Reshaping a minibinder for a bacterial ACP S-malonyltransferase

The binder covers a largely helical surface of ACP S-malonyltransferase, where nonpolar side chains lie among polar and charged ones and neighbouring loops extend the site. All structures and binding outcomes here are computed, and none has been measured.

The target sequence, possibly one domain of the protein, is: MKGILADNDVQGILTALVSIWLSETWRDLWIELNCSLETFPSLDLPRNASDAVVWEACQNHQIVLITGNRNAESPESLEATIRSLNRPDSLPVFTFSNPKRVLKDRGYANLVAERLLDYLMSVQDYRGTGRIYVP

The starting binder, 92 residues long, is: QNKSLKDLIYDFLFEVVAAIFRGGDFDMEYYKEEPKEIIKVGGSDKEKSEIIKILEQYKDYNYDLFYDDDYDYDFGYFYEILVYILELLKNQ

The binder meets the target through helices 1, 3 and 4. Each mutant is built on and compared with the current lead, initially the starting design. Replacements are always in the binder, and target residues are marked as such.

Does predicted binding go down after Phe14Met?

Result: Yes, it goes down. Phe14, in helix 1, nestles among target Ala16, Ile20, Arg106 and Ala109. The mutant cannot be placed reliably, so its contacts are unknown, but flexible methionine may fill this largely nonpolar hollow less well than a ring.

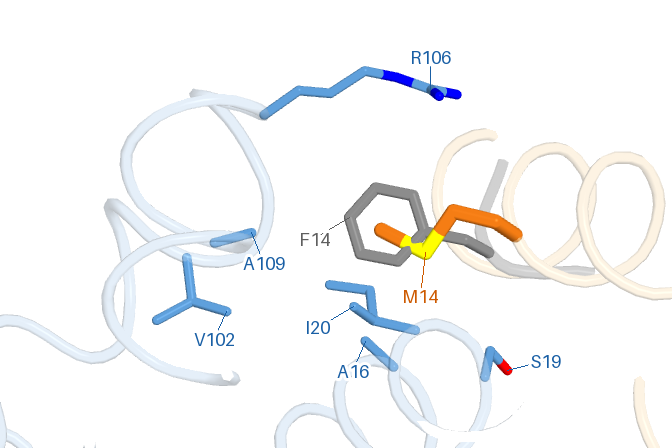
Phe14Met is shown with the old side chain gray, the new one orange, and target residues including Ala16, Ile20 and Arg106 blue. The close-ups each come from a single predicted structure, whose polar contacts are dashed; the discussion ignores those that don't recur across predictions.

Would Phe14Leu+Asp70Glu be a step backward?

Result: Yes, predicted binding worsens greatly, again with no trustworthy placement. Loop residue Asp70 has no lasting target contact, so losing the Phe14 ring is the likelier cause, though the two effects are not separated.

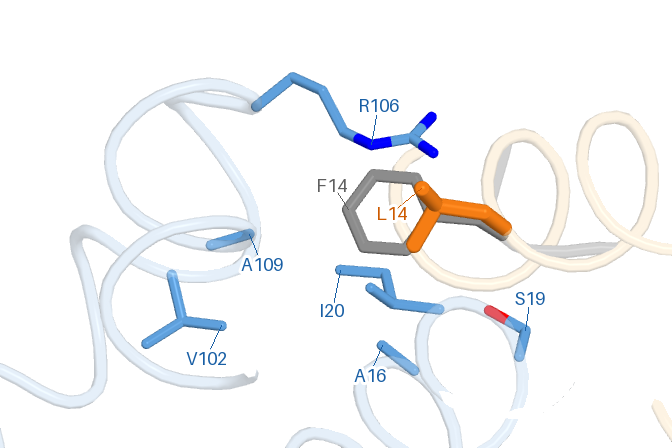
Phe14Leu, laid onto the earlier design's pose, is shown with target Ala16, Ile20, Arg106 and Ala109.

Is Asn62Ile likely to gain or lose affinity?

Result: It is predicted to gain, and becomes the current lead. In helix 3, Asn62 makes no persistent contact, whereas isoleucine grazes target Thr15. Binder Tyr67 also settles against target Pro41. A nonpolar side chain may suit the threonine's methyl group, but so light a touch explains little.

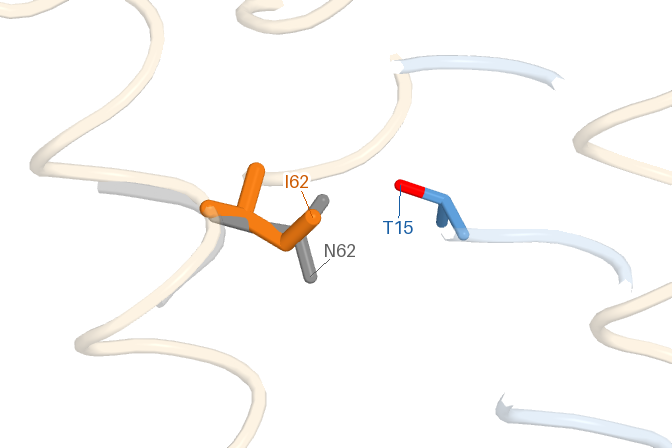
Asn62Ile is shown beside target Thr15.

How does binding shift, if at all, with Asp7Asn+Phe21Tyr?

Result: Predicted binding shifts downward. In helix 1, Asn7 keeps the hydrogen bond to the backbone of target Glu24 and trades a like-charge pairing for another hydrogen bond. Tyr21 retains contact with target Gly12 and adds target Leu103. These apparent gains do not explain the decline, although binder Asp68 loses its salt bridge to target Arg47.

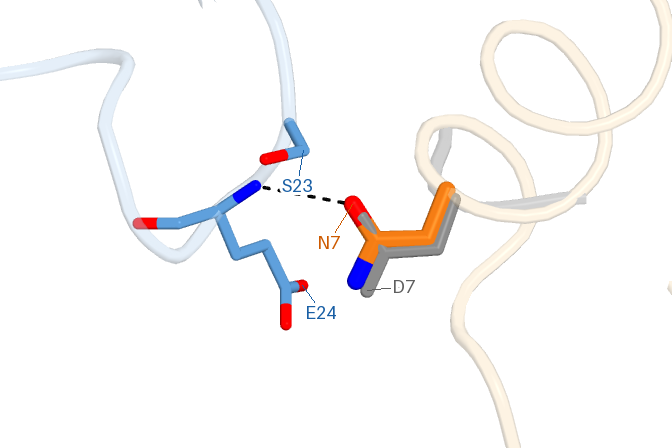
Asp7Asn is shown with target Ser23 and Glu24.

What does Phe75Tyr do to complex formation?

Result: Complex formation is predicted to be strongly disfavoured. Phe75, in helix 4, rests against target Gln11 and Gly12. Tyrosine keeps the first contact but hydrogen-bonds to the glycine backbone in place of packing there. The added hydroxyl may cost more in crowding and lost water contact than its bond repays.

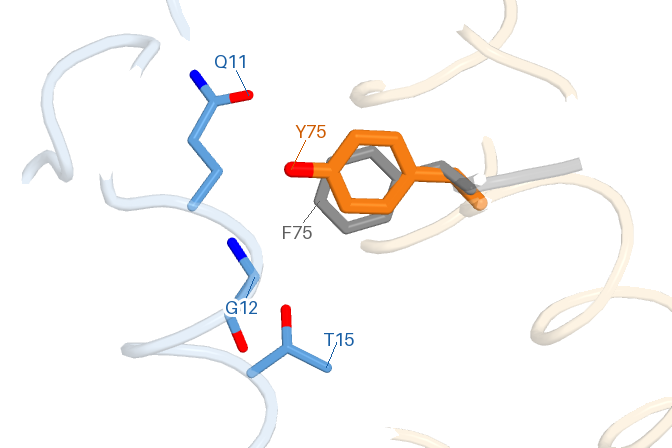
Phe75Tyr is shown with target Gln11, Gly12 and Thr15.

If the binder carried Asp7Lys+Leu65Lys, would binding get stronger?

Result: No, it is predicted to weaken. Lys7 loses the hydrogen bond to target Glu24. In helix 3, Lys65 still lies against target Gln11 and Thr39, but its backbone no longer bonds to target Arg47. Binder Tyr58, Tyr61 and Asp64 also lose packing. Either lysine could be responsible.

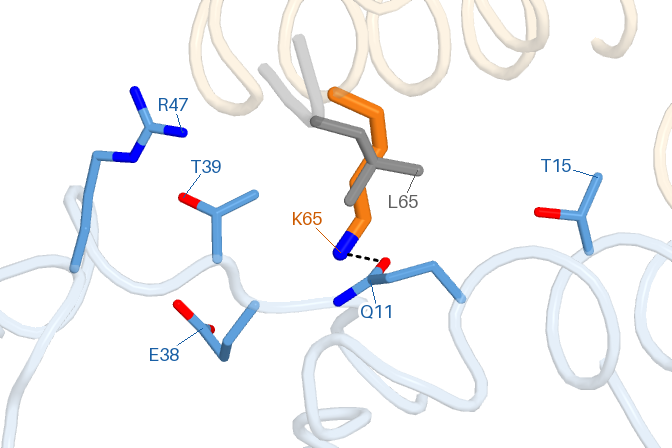
Leu65Lys is shown with target Gln11, Thr39 and Arg47.

After Arg22Gly, does binding fall?

Result: No, predicted binding stays level, and the current lead is kept. Glycine removes the contact between this helix 1 position and target Lys104, suggesting that it contributes little in this design.

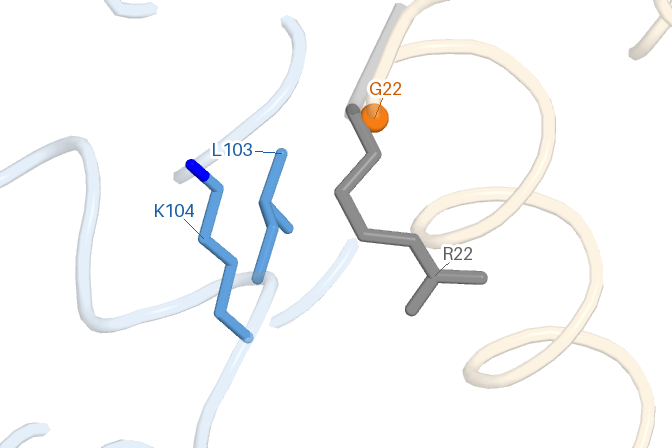
Arg22Gly is shown with target Leu103 and Lys104.

Would Phe78Arg set the binder back?

Result: Yes, modelled binding worsens sharply. In helix 4, the ring's packing against target Thr15 gives way to a hydrogen bond. Other contacts appear, but binder Tyr58 leaves target Leu22 and binder Tyr67 leaves target Pro41. One hydrogen bond probably cannot pay for putting a charge among nonpolar neighbours.

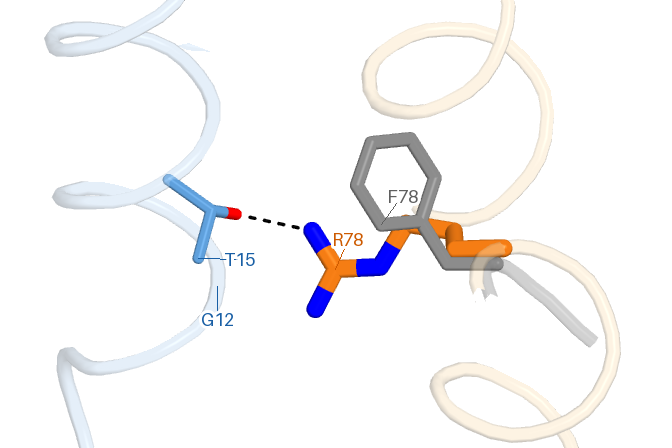
Phe78Arg is shown with target Gly12 and Thr15.

Should Leu13Asn+Asp64Asn be expected to gain or lose affinity?

Result: Neither; predicted affinity holds, and the pair is not carried forward. Position 13, in helix 1, only skims target Ser19 before and after. In helix 3, Asp64 leans on target Thr39, while Asn64 brushes target Thr39 and Pro41. Neither original side chain appears essential.

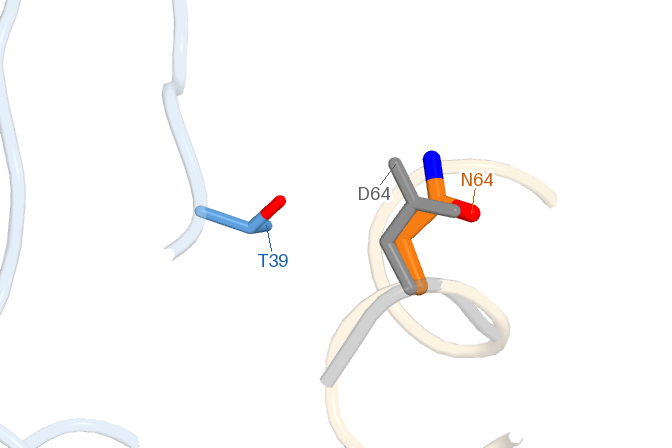
Asp64Asn is shown beside target Thr39.

Which way, if any, does Asp64Glu+Asp69Asn move binding?

Result: Predicted binding moves upward, making this the current lead. Glu64 maintains contact with target Thr39. Further along helix 3, where Asp69 has no stable partner, Asn69 hydrogen-bonds to target Gln11 and Arg47. Some contacts disappear, including the backbone bond from binder Leu65 to target Arg47. The amide, able to both donate and accept hydrogen bonds, plausibly helps, but neither replacement is tested alone.

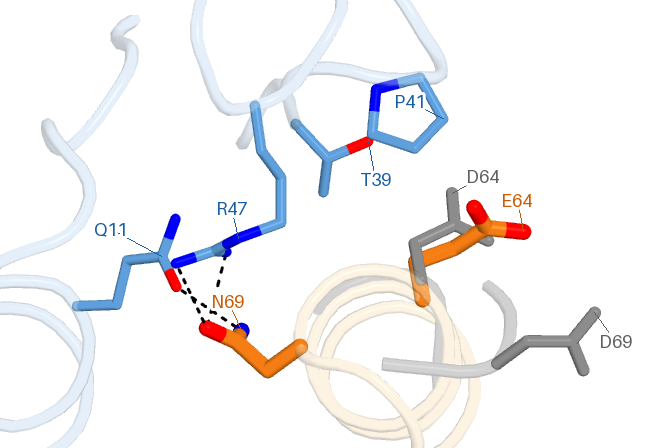
Asp64Glu+Asp69Asn is shown with target Gln11, Thr39, Pro41 and Arg47.

How does Leu65Glu affect complex formation?

Result: Complex formation is predicted to be disfavoured. Leucine lies against target Gln11, whereas glutamate turns to target Thr39 and hydrogen-bonds there. Binder Glu64 loses that threonine, and binder Tyr58 loses packing with target Thr15 and a hydrogen bond to target Ser19. The new bond seems to come at the expense of the helix's overall fit.

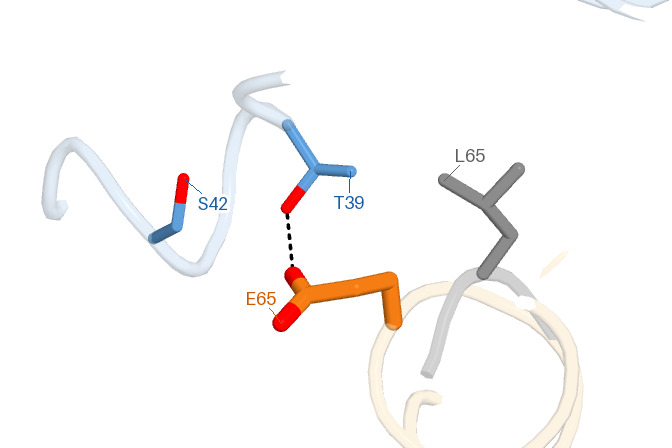
Leu65Glu is shown with target Thr39 and Ser42, the old binder laid onto the new pose.

Would Phe21Gln+Arg22Leu strengthen binding?

Result: No, it is expected to weaken. Position 21 moves from target Gly12 to target Leu103. Leu22 preserves packing with target Leu103 and Lys104, but lacks the hydrogen bond that Arg22 now makes to the target Leu103 backbone. Binder Asn69 also loses its bond to target Arg47. The earlier tolerance of Gly22 points toward position 21, though that test uses a different lead.

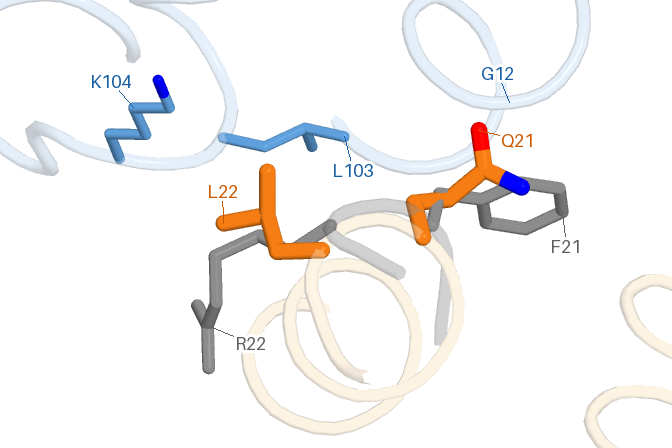
Phe21Gln+Arg22Leu is shown with target Gly12, Leu103 and Lys104.

Does binding drop with Tyr61His?

Result: Yes, predicted binding drops steeply. Tyr61, in helix 3, spans target loop residues Leu37 and Thr39, while histidine reaches only the leucine. Binder Tyr58 and Glu64 lose packing too. The smaller, more polar ring probably cannot support the helix across this loop.

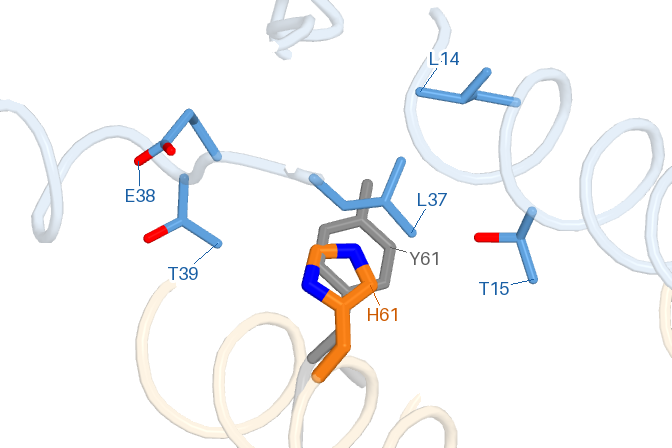
Tyr61His is shown with target Leu37, Glu38 and Thr39.

Is Lys6Tyr+Leu65Tyr a step backward?

Result: No, the prediction is more like standing still, and the current lead stays. In helix 1, Tyr6 removes a positive charge near target Arg27 and rests against target Glu24 and Arg27. Tyr65 leaves target Gln11 for target Thr39 and a hydrogen bond to the target Glu38 backbone. Binder Tyr58, Tyr61 and Asn69 lose contacts, so gains and losses may cancel.

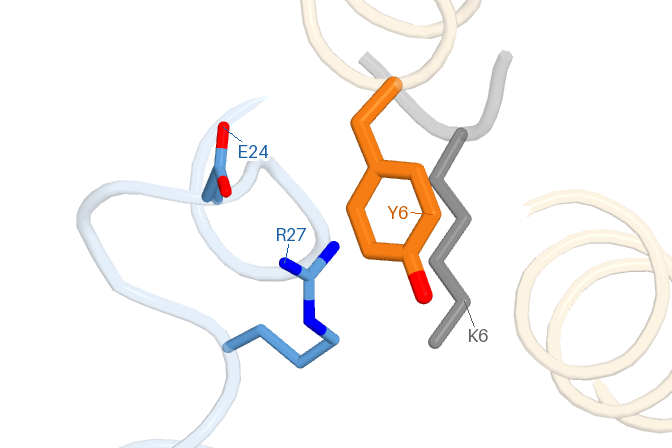
Lys6Tyr is shown with target Glu24 and Arg27.

Is affinity likely to rise or fall with Tyr58Asn+Leu65Ile?

Result: It is predicted to fall a long way. Tyr58, in helix 3, fits against target Thr15, Val18 and Leu22, and hydrogen-bonds to target Ser19 and the target Thr15 backbone. Asparagine only just reaches the valine and leucine. Ile65 preserves contact with target Gln11, making the missing tyrosine the likelier, though unisolated, cause.

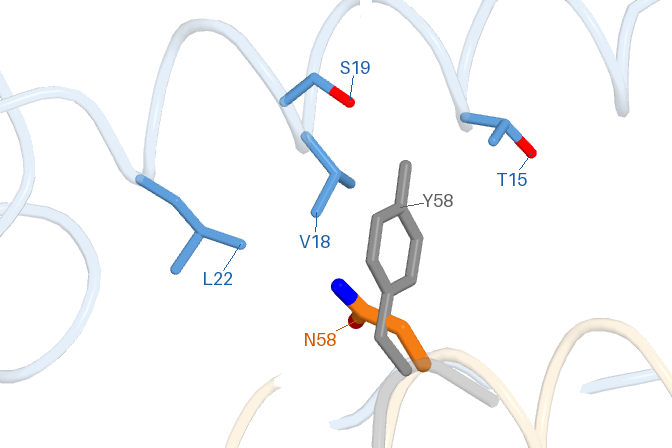
Tyr58Asn is shown with target Thr15, Val18, Ser19 and Leu22.

Does Phe21Tyr+Arg22Thr shift binding either way?

Result: Computed binding shifts downward. Tyr21 keeps target Gly12 and adds target Leu103. Thr22 stays against target Leu103 and Lys104 without arginine's hydrogen bond, and binder Val17 loses target Thr15. Every mutant replacing Phe21 fares worse, which suggests a preference for phenylalanine, but each carries a second replacement.

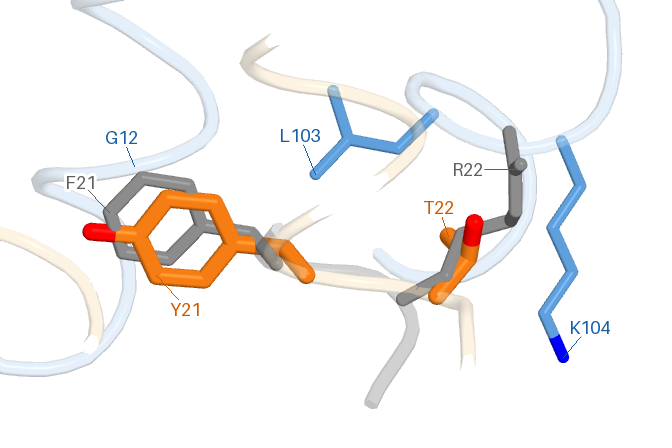
Phe21Tyr+Arg22Thr is shown with target Gly12, Leu103 and Lys104.

What is the effect of Lys6Gln on complex formation?

Result: Complex formation is predicted to be favoured, and this becomes the current lead. Lysine holds a positive charge close to target Arg27, whereas neutral glutamine lies against that arginine and hydrogen-bonds to it. Turning repulsion into attraction probably explains the gain. Binder Leu65 also regains target Thr39.

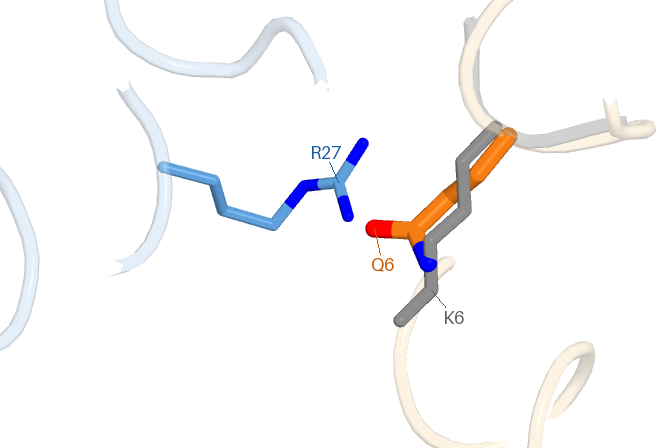
Lys6Gln is shown beside target Arg27.

With Asp7Ser+Leu13Glu, would the binder hold more tightly?

Result: No, predicted binding weakens greatly. Ser7 still hydrogen-bonds to target Glu24 but cannot form the salt bridge that Asp7 makes with target Arg27 in the current lead. Binder Gln6 loses its bond to that arginine too. Glu13, like leucine, scarcely meets target Ser19, yet binder Tyr58 loses its bond to that serine. Either replacement may contribute.

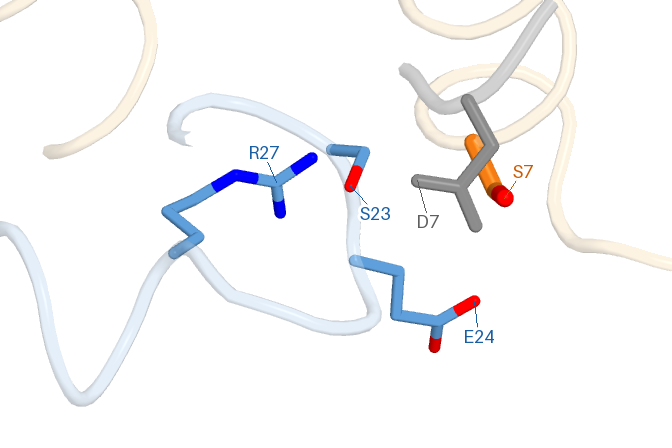
Asp7Ser is shown with target Ser23, Glu24 and Arg27.

The best design carries Lys6Gln+Asn62Ile+Asp64Glu+Asp69Asn. It has a confidently modelled interface and is predicted to bind far better than the start.

Its sequence is: QNKSLQDLIYDFLFEVVAAIFRGGDFDMEYYKEEPKEIIKVGGSDKEKSEIIKILEQYKDYIYELFYDNDYDYDFGYFYEILVYILELLKNQ

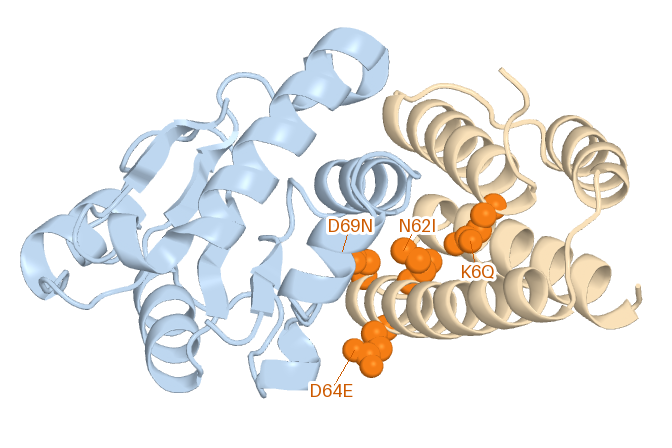
The final complex is shown with the target pale blue, the binder pale orange and side chains that differ from the start as orange spheres.

Against this target, the predictions favour an interface carried by aromatic side chains: Phe14 in the hollow by target Ala16 and Ile20, Tyr58 along target Thr15 to Leu22, Tyr61 across target Leu37 and Thr39, Phe75 by target Gln11, and Phe78 on target Thr15. Phe21 probably belongs with them, although its evidence, like that for Tyr58, comes from paired replacements. Nonpolar Ile62 and Leu65 suit the space nearby.

Around this core, the predictions favour polar partners for the target's arginines: neutral Gln6 and probably acidic Asp7 for target Arg27, and Asn69, introduced together with Glu64, for target Arg47. They disfavour shrinking the core rings, adding a hydroxyl at binder position 75, placing charge at 65 or 78, and keeping a positive charge at 6. A new hydrogen bond is most promising where it leaves the core's packing intact.